# A minibinder against a Streptomyces peptidase inhibitor

At the center of this site on a Streptomyces peptidase inhibitor is a valine that meets the binder in two ways. Its backbone pairs with the binder's first strand, while nonpolar side chains from that strand and the first helix gather around it. All structures here are modeled, so every effect on binding is a prediction rather than a measurement.

Target sequence, possibly one domain of the protein: MNLRRKIAVTVSALAMTVGGGILTAPPAAADEPCGSNKLCLYRSTLYRTMEFSTGSVNDCWMSSAYNLTDPYAGIMSYRNNLGVKATLWYYGSGAEHAPSSWIGPVVSIAPGGASSNTTGGDAVFNFSTKICTGSQKPWVF

Starting minibinder: MSEEEKFREAKIKAIRKLSPLIEDSDDSIILKFSMEGDYFIAKITINSGGPIEYTYKYKIDELLKQ

Folding the sequences together gives this model.
């Protein structure tokens, strides 16, 4: 049995169904599903507080435009339902169109990749400057 | 240079050494950083076939000279 494959599928499904049966909290605590063929980035753990979703497979976005840059709670969970990878990048200094001005990628999320809790991954999820999909680079306008 | 500035500069230099591995991979890859005494620690988690973690230790003074 491939434990990795079973863990990834089972944990996500079971965690969400059990939570629904004992709900005493307002709906804001509920999982926000990620659509098919979307990248979804969440401000809370357990796929809550979705701040960014895209179906675009070759583009970049500023993390700060979507409330995803915070020293304590940036991207706290994610699902990549796209058919392409997603990457996170820091801006260093210099001209934004120059490759040397960008630092990264510091995260790559393969297609189908998900995490319910990024806090064990440290600050790389708190301070990214751009989110990119596919092979797009943060210095391309 | 303050301790915070050393950590930030060491992180930038370590990312520049390691990011080509991330960019060229088809796997999910996450960098994690910490400091331990005189060392800057970078851990790479690769999730191909099950989680694999590599640890890179850099002596901070040597890393900052690069």
């Amino acid at each position: 049995m491939n434990l990795r494959r079973k863990i990834a599928v089972t944990v996500s499904a079971l965690a969400m169904t059990v939570g629904g049966g004992i709900l005493t909290a307002p709906p804001a605590a509920a999982d926000e599903p990620c659509g098919s063929n979307k990248l979804c980035l969440y401000r809370s753990t357990l796929y809550r507080t979705m701040e960014f979703s895209t179906g675009s497979v070759n583009d970049c976005w500023m993390s700060s435009a979507y409330n995803l840059t915070d020293p304590y709670a940036g991207i706290m969970s994610y699902r990549n339902n796209l058919g392409v990878k997603a990457t996170l990048w820091y801006y260093g200094s210099g001209a934004e169109h120059a490759p040397s001005s960008w630092i990264g990628p510091v995260v790559s999320i393969a297609p189908g990749g998900a995490s319910s809790n990024t806090t064990g991954g440290d600050a790389v999820f708190n301070f990214s400057t751009k989110i990119c999909t596919g092979s797009q680079k943060p210095w391309v306008f | 240079m303050s301790e915070e500035e050393k950590f930030r500069e060491a992180k930038i230099k370590a990312i520049r050494k390691l990011s080509p591995l991330i960019e060229d991979s088809d796997d999910s890859i996450i960098l994690k950083f910490s400091m331990e005494g005189d060392y800057f620690i970078a851990k790479i988690t690769i999730n191909s076939g099950g989680p694999i973690e590599y640890t890179y230790k850099y002596k901070i003074d040597e890393l900052l000279k690069q």

That valine is the target's Val106, part of a stretch from Ser100 to Ala110 that supplies most of the contacts. Each mutant is built from, and compared with, the baseline: the best design so far.

## The helix against the target's loop and strand

The first mutant changes the binder's Ile22 to Phe and Lys32 to Gln. Ile22 rests on the target's Pro105, Val106 and Ser108, and Lys32 on its Gly121. Judged against the baseline, the predicted hold is looser. No reliable complex emerges. An aromatic ring may crowd the target's strand, though either change could be responsible.

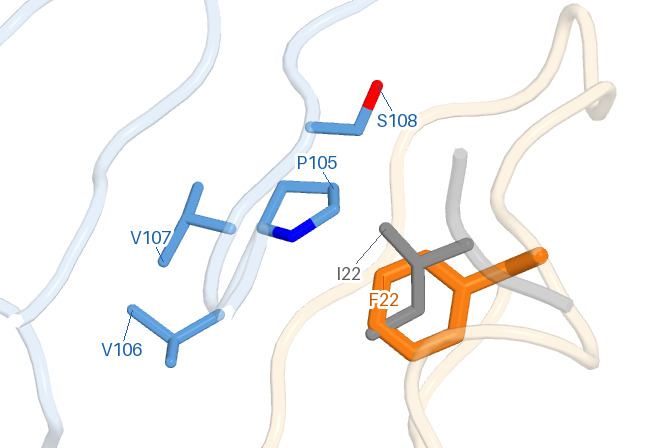
Ile22 to Phe near the target's Pro105, Val106, Val107 and Ser108, with the old side chain gray, the new one orange and target residues blue. Here and below, any dashes link polar atoms that lie close in one sampled model; the text follows the consensus of the predictions, so the two can differ.

Next come Ile15 to Leu and Lys32 to Arg. Ile15 sits against the target's Tyr90, Ile103 and Val106, and Lys32 against Gly121. The modeled grip is looser than before, and the binder's placement is uncertain. Both changes preserve chemical character, so shape may matter at one or both positions.

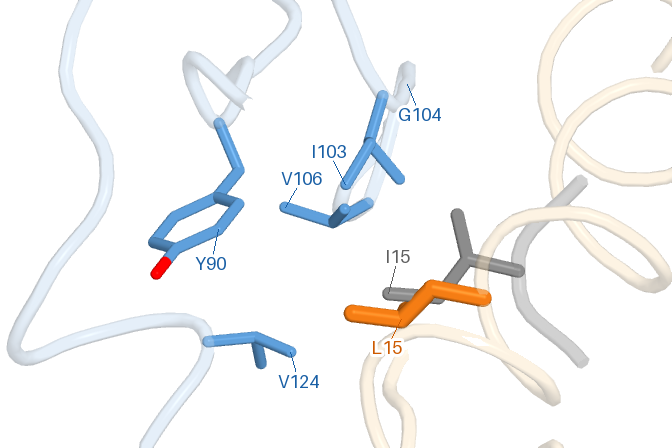
Ile15 to Leu beside the target's Tyr90, Ile103, Gly104, Val106 and Val124.

Ile15 to Asn alters the same helix position, this time with Leu31 to Tyr. Leu31 both touches the target's Val106 and pairs with its backbone. The combination makes for a worse binder in the prediction, with no dependable pose. Both changes bring polar groups to nonpolar contacts, a plausible cost.

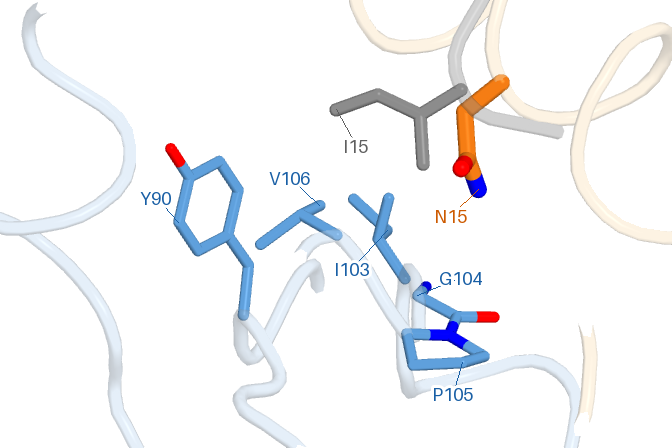
Ile15 to Asn, laid onto the baseline's pose, with the target's Tyr90, Ile103, Gly104, Pro105 and Val106.

Ile15 to Glu, made alone, tests the contact with the target's Tyr90, Ile103 and Val106 directly. This mutant is predicted to bind far more weakly than the baseline. Its pose is unresolved, but the likely reason is that a carboxylate gives up water here and finds no compensating charge.

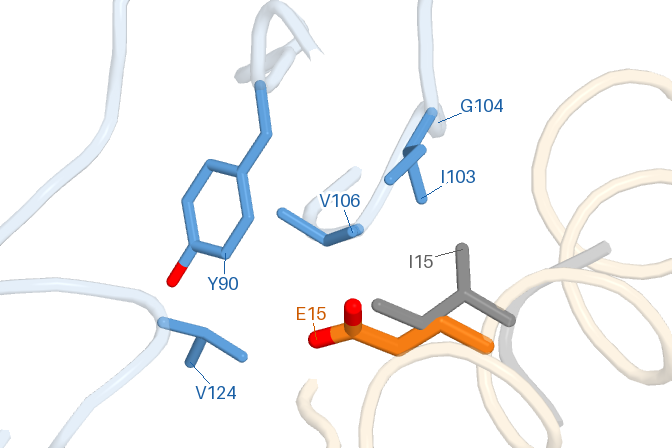
Ile15 to Glu among the target's Tyr90, Ile103, Gly104, Val106 and Val124.

## Polar contacts and neighboring packing

The binder's Glu23 forms a salt bridge with the target's Lys137, leans on Pro105 and hydrogen-bonds to Lys85 through its own backbone. Glu23 to Asn is paired with Lys32 to Pro, at the Gly121 contact. Together they are expected to lower affinity, and no convincing arrangement appears. Asn cannot form the salt bridge and proline tends to disrupt strands, so either could explain the loss.

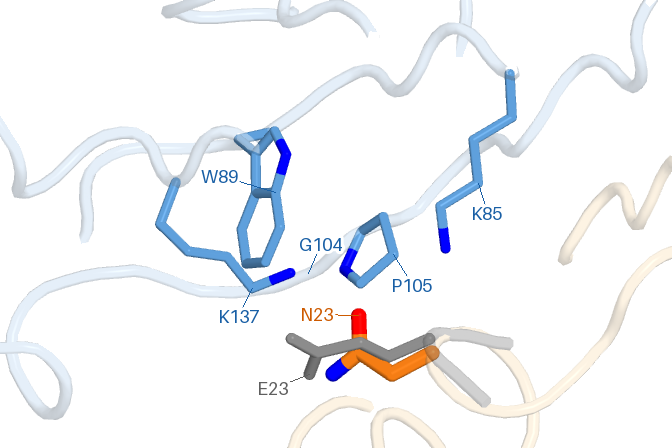
Glu23 to Asn near the target's Lys85, Trp89, Gly104, Pro105 and Lys137.

Arg16 to Leu and Ser28 to Ala change two binder residues that hydrogen-bond to the target's backbone, at Ser100 and Ala110 respectively. The predicted hold is much looser than the baseline's, and the docking is uncertain. Neither new side chain can donate a hydrogen bond, suggesting that at least one of these anchors matters.

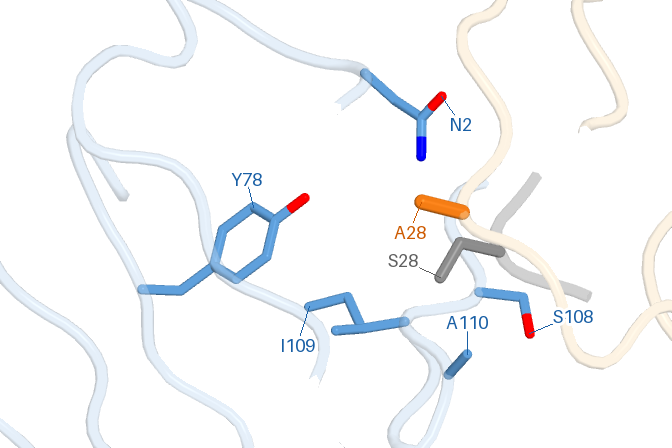
Ser28 to Ala with the target's Asn2, Tyr78, Ser108, Ile109 and Ala110.

Glu23 to Leu and Leu31 to Arg alter the binder's Lys137 salt bridge and its Val106 contact. The computed grip is looser than before, without a trustworthy pose. The pair probably mismatches the surface, putting a hydrocarbon beside a lysine and a charge beside a valine.

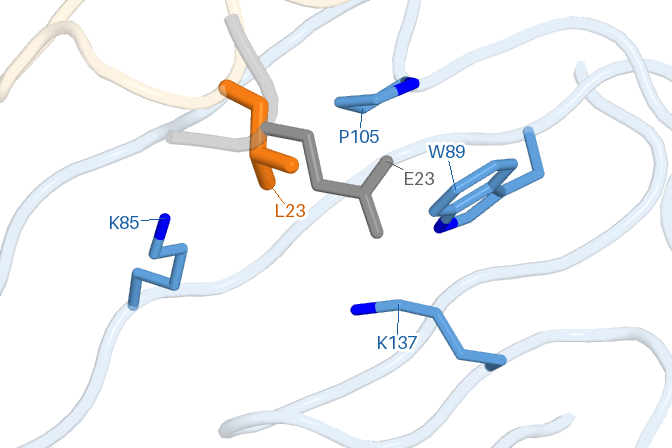
Glu23 to Leu beside the target's Lys85, Trp89, Pro105 and Lys137.

Lys11 to Arg and Ile22 to Pro both fall in the binder's first helix. Lys11 only grazes the target's Tyr90, whereas Ile22 covers Pro105, Val106 and Ser108. The result is predicted to be a worse binder, and its position remains unclear. Proline may distort the helix, although its effect is not isolated.

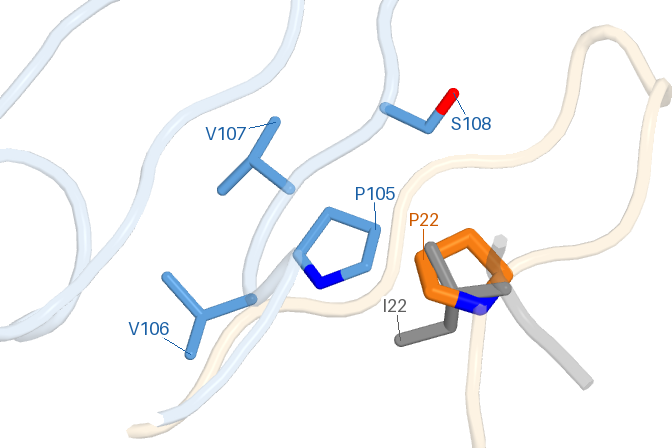
Ile22 to Pro near the target's Pro105, Val106, Val107 and Ser108.

Ile22 to Val, on its own, trims one carbon from that same contact with Pro105, Val106 and Ser108. This mutant is predicted to bind more strongly than the baseline. Val22 keeps Pro105 and Ser108 and touches the target's Val107 in place of Val106. A compact side chain may seat the helix more comfortably, consistent with the Phe mutant's loss. Val22 joins the baseline.

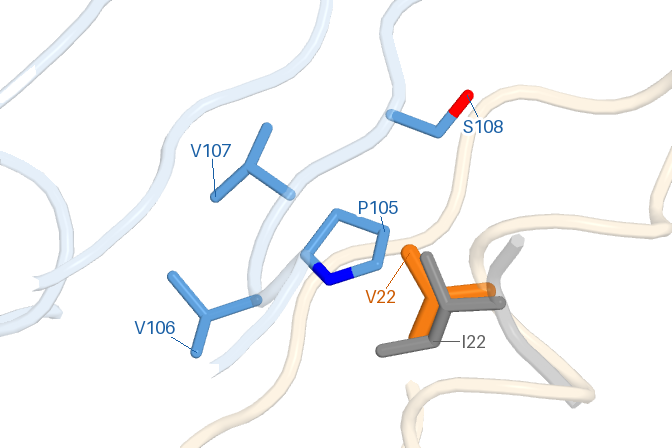
Ile22 to Val against the target's Pro105, Val106, Val107 and Ser108.

## The paired strands

Ile29 to Leu changes a binder residue whose backbone pairs with the target's Ser108. It is expected to leave affinity about the same. The pairing persists, probably because it needs only main-chain atoms. The baseline keeps Ile29.

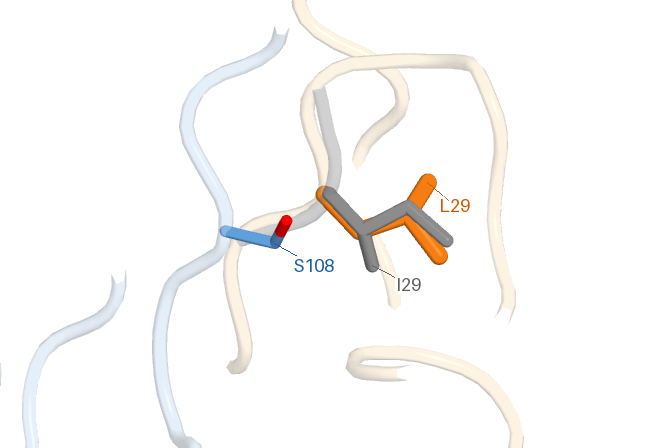
Ile29 to Leu opposite the target's Ser108.

Leu31 to Ile moves a side-chain branch where the binder both pairs with and presses on the target's Val106. Against the baseline, the modeled hold is looser. The backbone bond survives, but the packing on Val106 disappears, and the binder's Lys32 picks up a contact with the target's Gly120. Branching close to the backbone seems to leave Ile31 without the necessary reach.

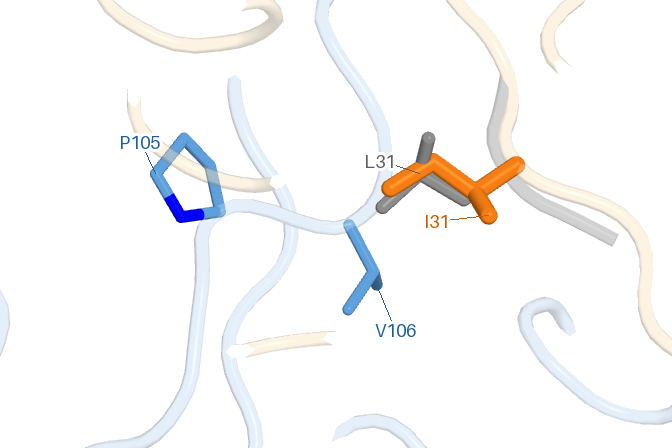
Leu31 to Ile beside the target's Pro105 and Val106.

Ile29 to Val comes with Thr45 to Ile. Ile29 pairs with the target's Ser108, while Thr45, on the binder's second strand, has no lasting target contact. The predicted grip is tighter than before. Val29 keeps the pairing and Ile45 also stays clear of the target, so the contacts explain neither the gain nor which change supplies it. Both enter the baseline.

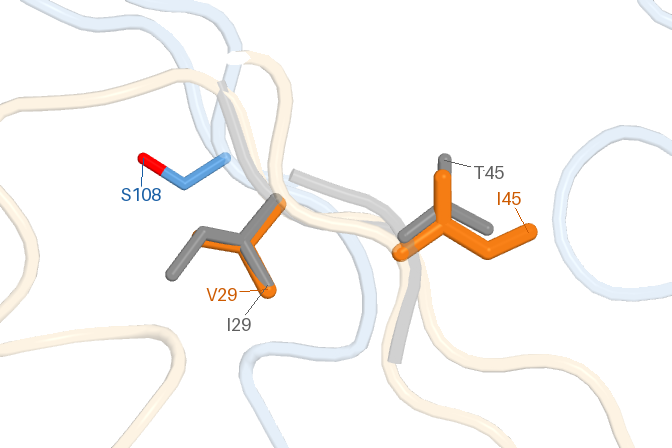
The Ile29 to Val and Thr45 to Ile mutant, with the target's Ser108.

## Around the target's Gly104 and Ala110

The binder's Ser19 hydrogen-bonds to the backbone of the target's Gly104 and lies against Gly104 and Pro105. Ser19 to Glu makes for a much worse binder in the model. Glu19 still bonds to and touches Gly104 but loses Pro105. The binder's Val22 also loses Ser108, while its Arg16 gains a bond to the backbone of the target's Trp102. The longer, charged side chain probably shifts the helix where a serine allows a close approach.

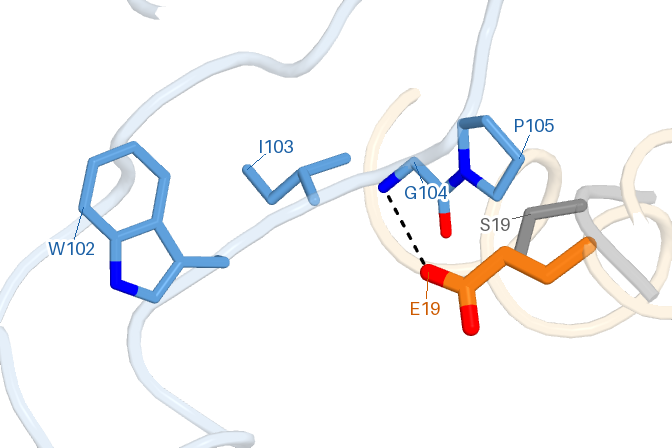
Ser19 to Glu near the target's Trp102, Ile103, Gly104 and Pro105.

Ile15 to Arg and Ser28 to Gly alter the binder's packing on Tyr90, Ile103 and Val106 and its hydrogen bond to Ala110. The predicted binding is far weaker than the baseline's, and no credible pose is found. A charge in the nonpolar patch, a missing hydroxyl and a more flexible loop could all contribute.

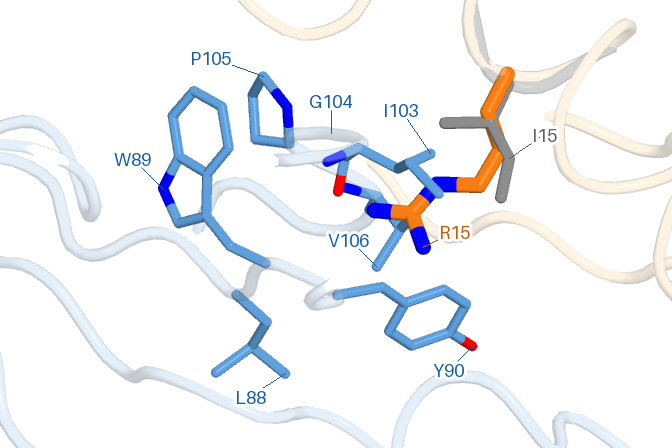
Ile15 to Arg, laid onto the baseline's pose, with the target's Leu88, Trp89, Tyr90 and Ile103 through Val106.

Ser28 to Thr and Leu31 to Met revisit the bond to the target's Ala110 and the contact with Val106. The pair is expected to raise affinity. Thr28 keeps its hydrogen bond and adds packing on the target's Ile109. Met31 retains both pairing and packing with Val106, although the binder's Ser19 slips off Pro105. Threonine's extra methyl and methionine's flexible reach may each help, and both changes are carried forward.

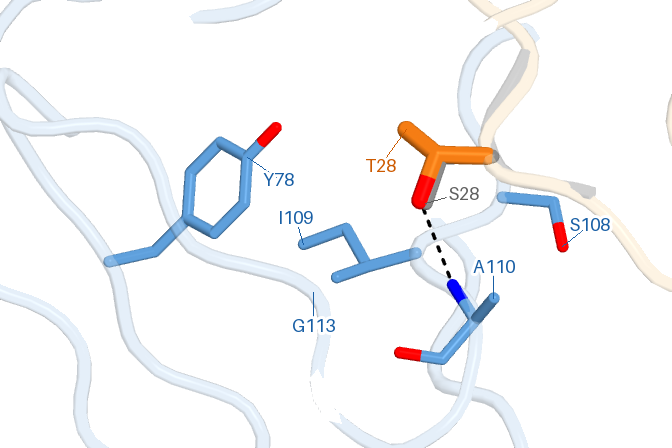
Ser28 to Thr with the target's Tyr78, Ser108, Ile109, Ala110 and Gly113.

Ile15 to Leu is now combined with Lys32 to Leu. In this baseline, Ile15 touches the target's Ile103 and Val106, and Lys32 touches Asp122. The computed hold is far looser. Leu15 keeps only Ile103, and Leu32 lies against Gly120 and Gly121 instead of Asp122. Lost packing on Val106 or a lost positive charge near the aspartate could be the cause.

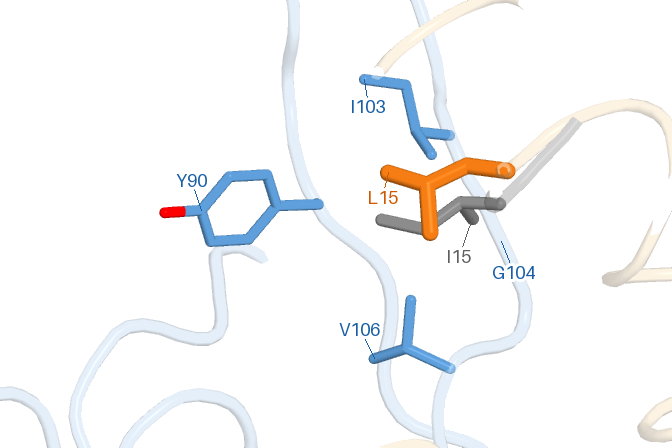
Ile15 to Leu beside the target's Tyr90, Ile103, Gly104 and Val106.

## The whole interface

The best design carries Ile22 to Val, Ser28 to Thr, Ile29 to Val, Leu31 to Met and Thr45 to Ile. It has a confidently modeled interface and is predicted to bind far better than the starting design.

Final minibinder: MSEEEKFREAKIKAIRKLSPLVEDSDDTVIMKFSMEGDYFIAKIIINSGGPIEYTYKYKIDELLKQ

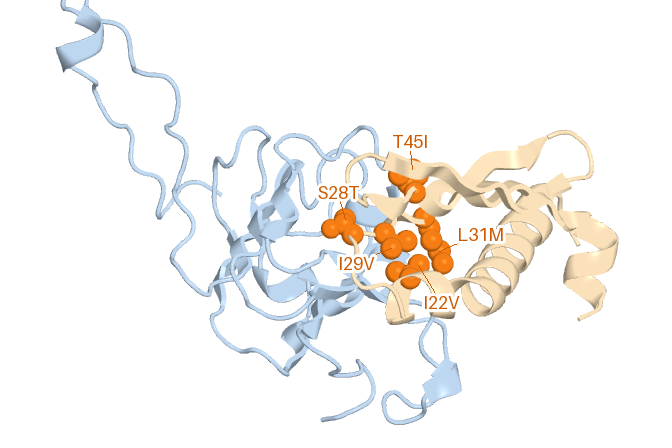
The final complex, with the target pale blue, the binder pale orange and the side chains that differ from the start as orange spheres.

The predictions favor nonpolar packing around the target's Ile103 to Val107: Ile at binder position 15, a compact Val at 22, and Met or Leu at 31. Backbone pairing at 29 and 31 holds the strands together, with Ile, Leu or Val tolerated at 29. The binder's Ile12, Ile30 and Phe33, untested here, extend the packing to the target's Ile103, Phe125 and Val124.

Among the binder's polar residues, the predictions favor a small Ser19 against Gly104 and a hydroxyl at 28 for Ala110, with Thr also reaching Ile109. They also support keeping Arg16 for the Ser100 backbone, Glu23 for Lys137 and Lys32 near Asp122, although these three are only changed in pairs.

The clearest things to avoid, on the predictions, are Glu at 15 or 19 and Ile at 31. Paired changes also caution against other replacements at 15, Phe at 22, Tyr or Arg at 31, and proline in the contacting helix or strand.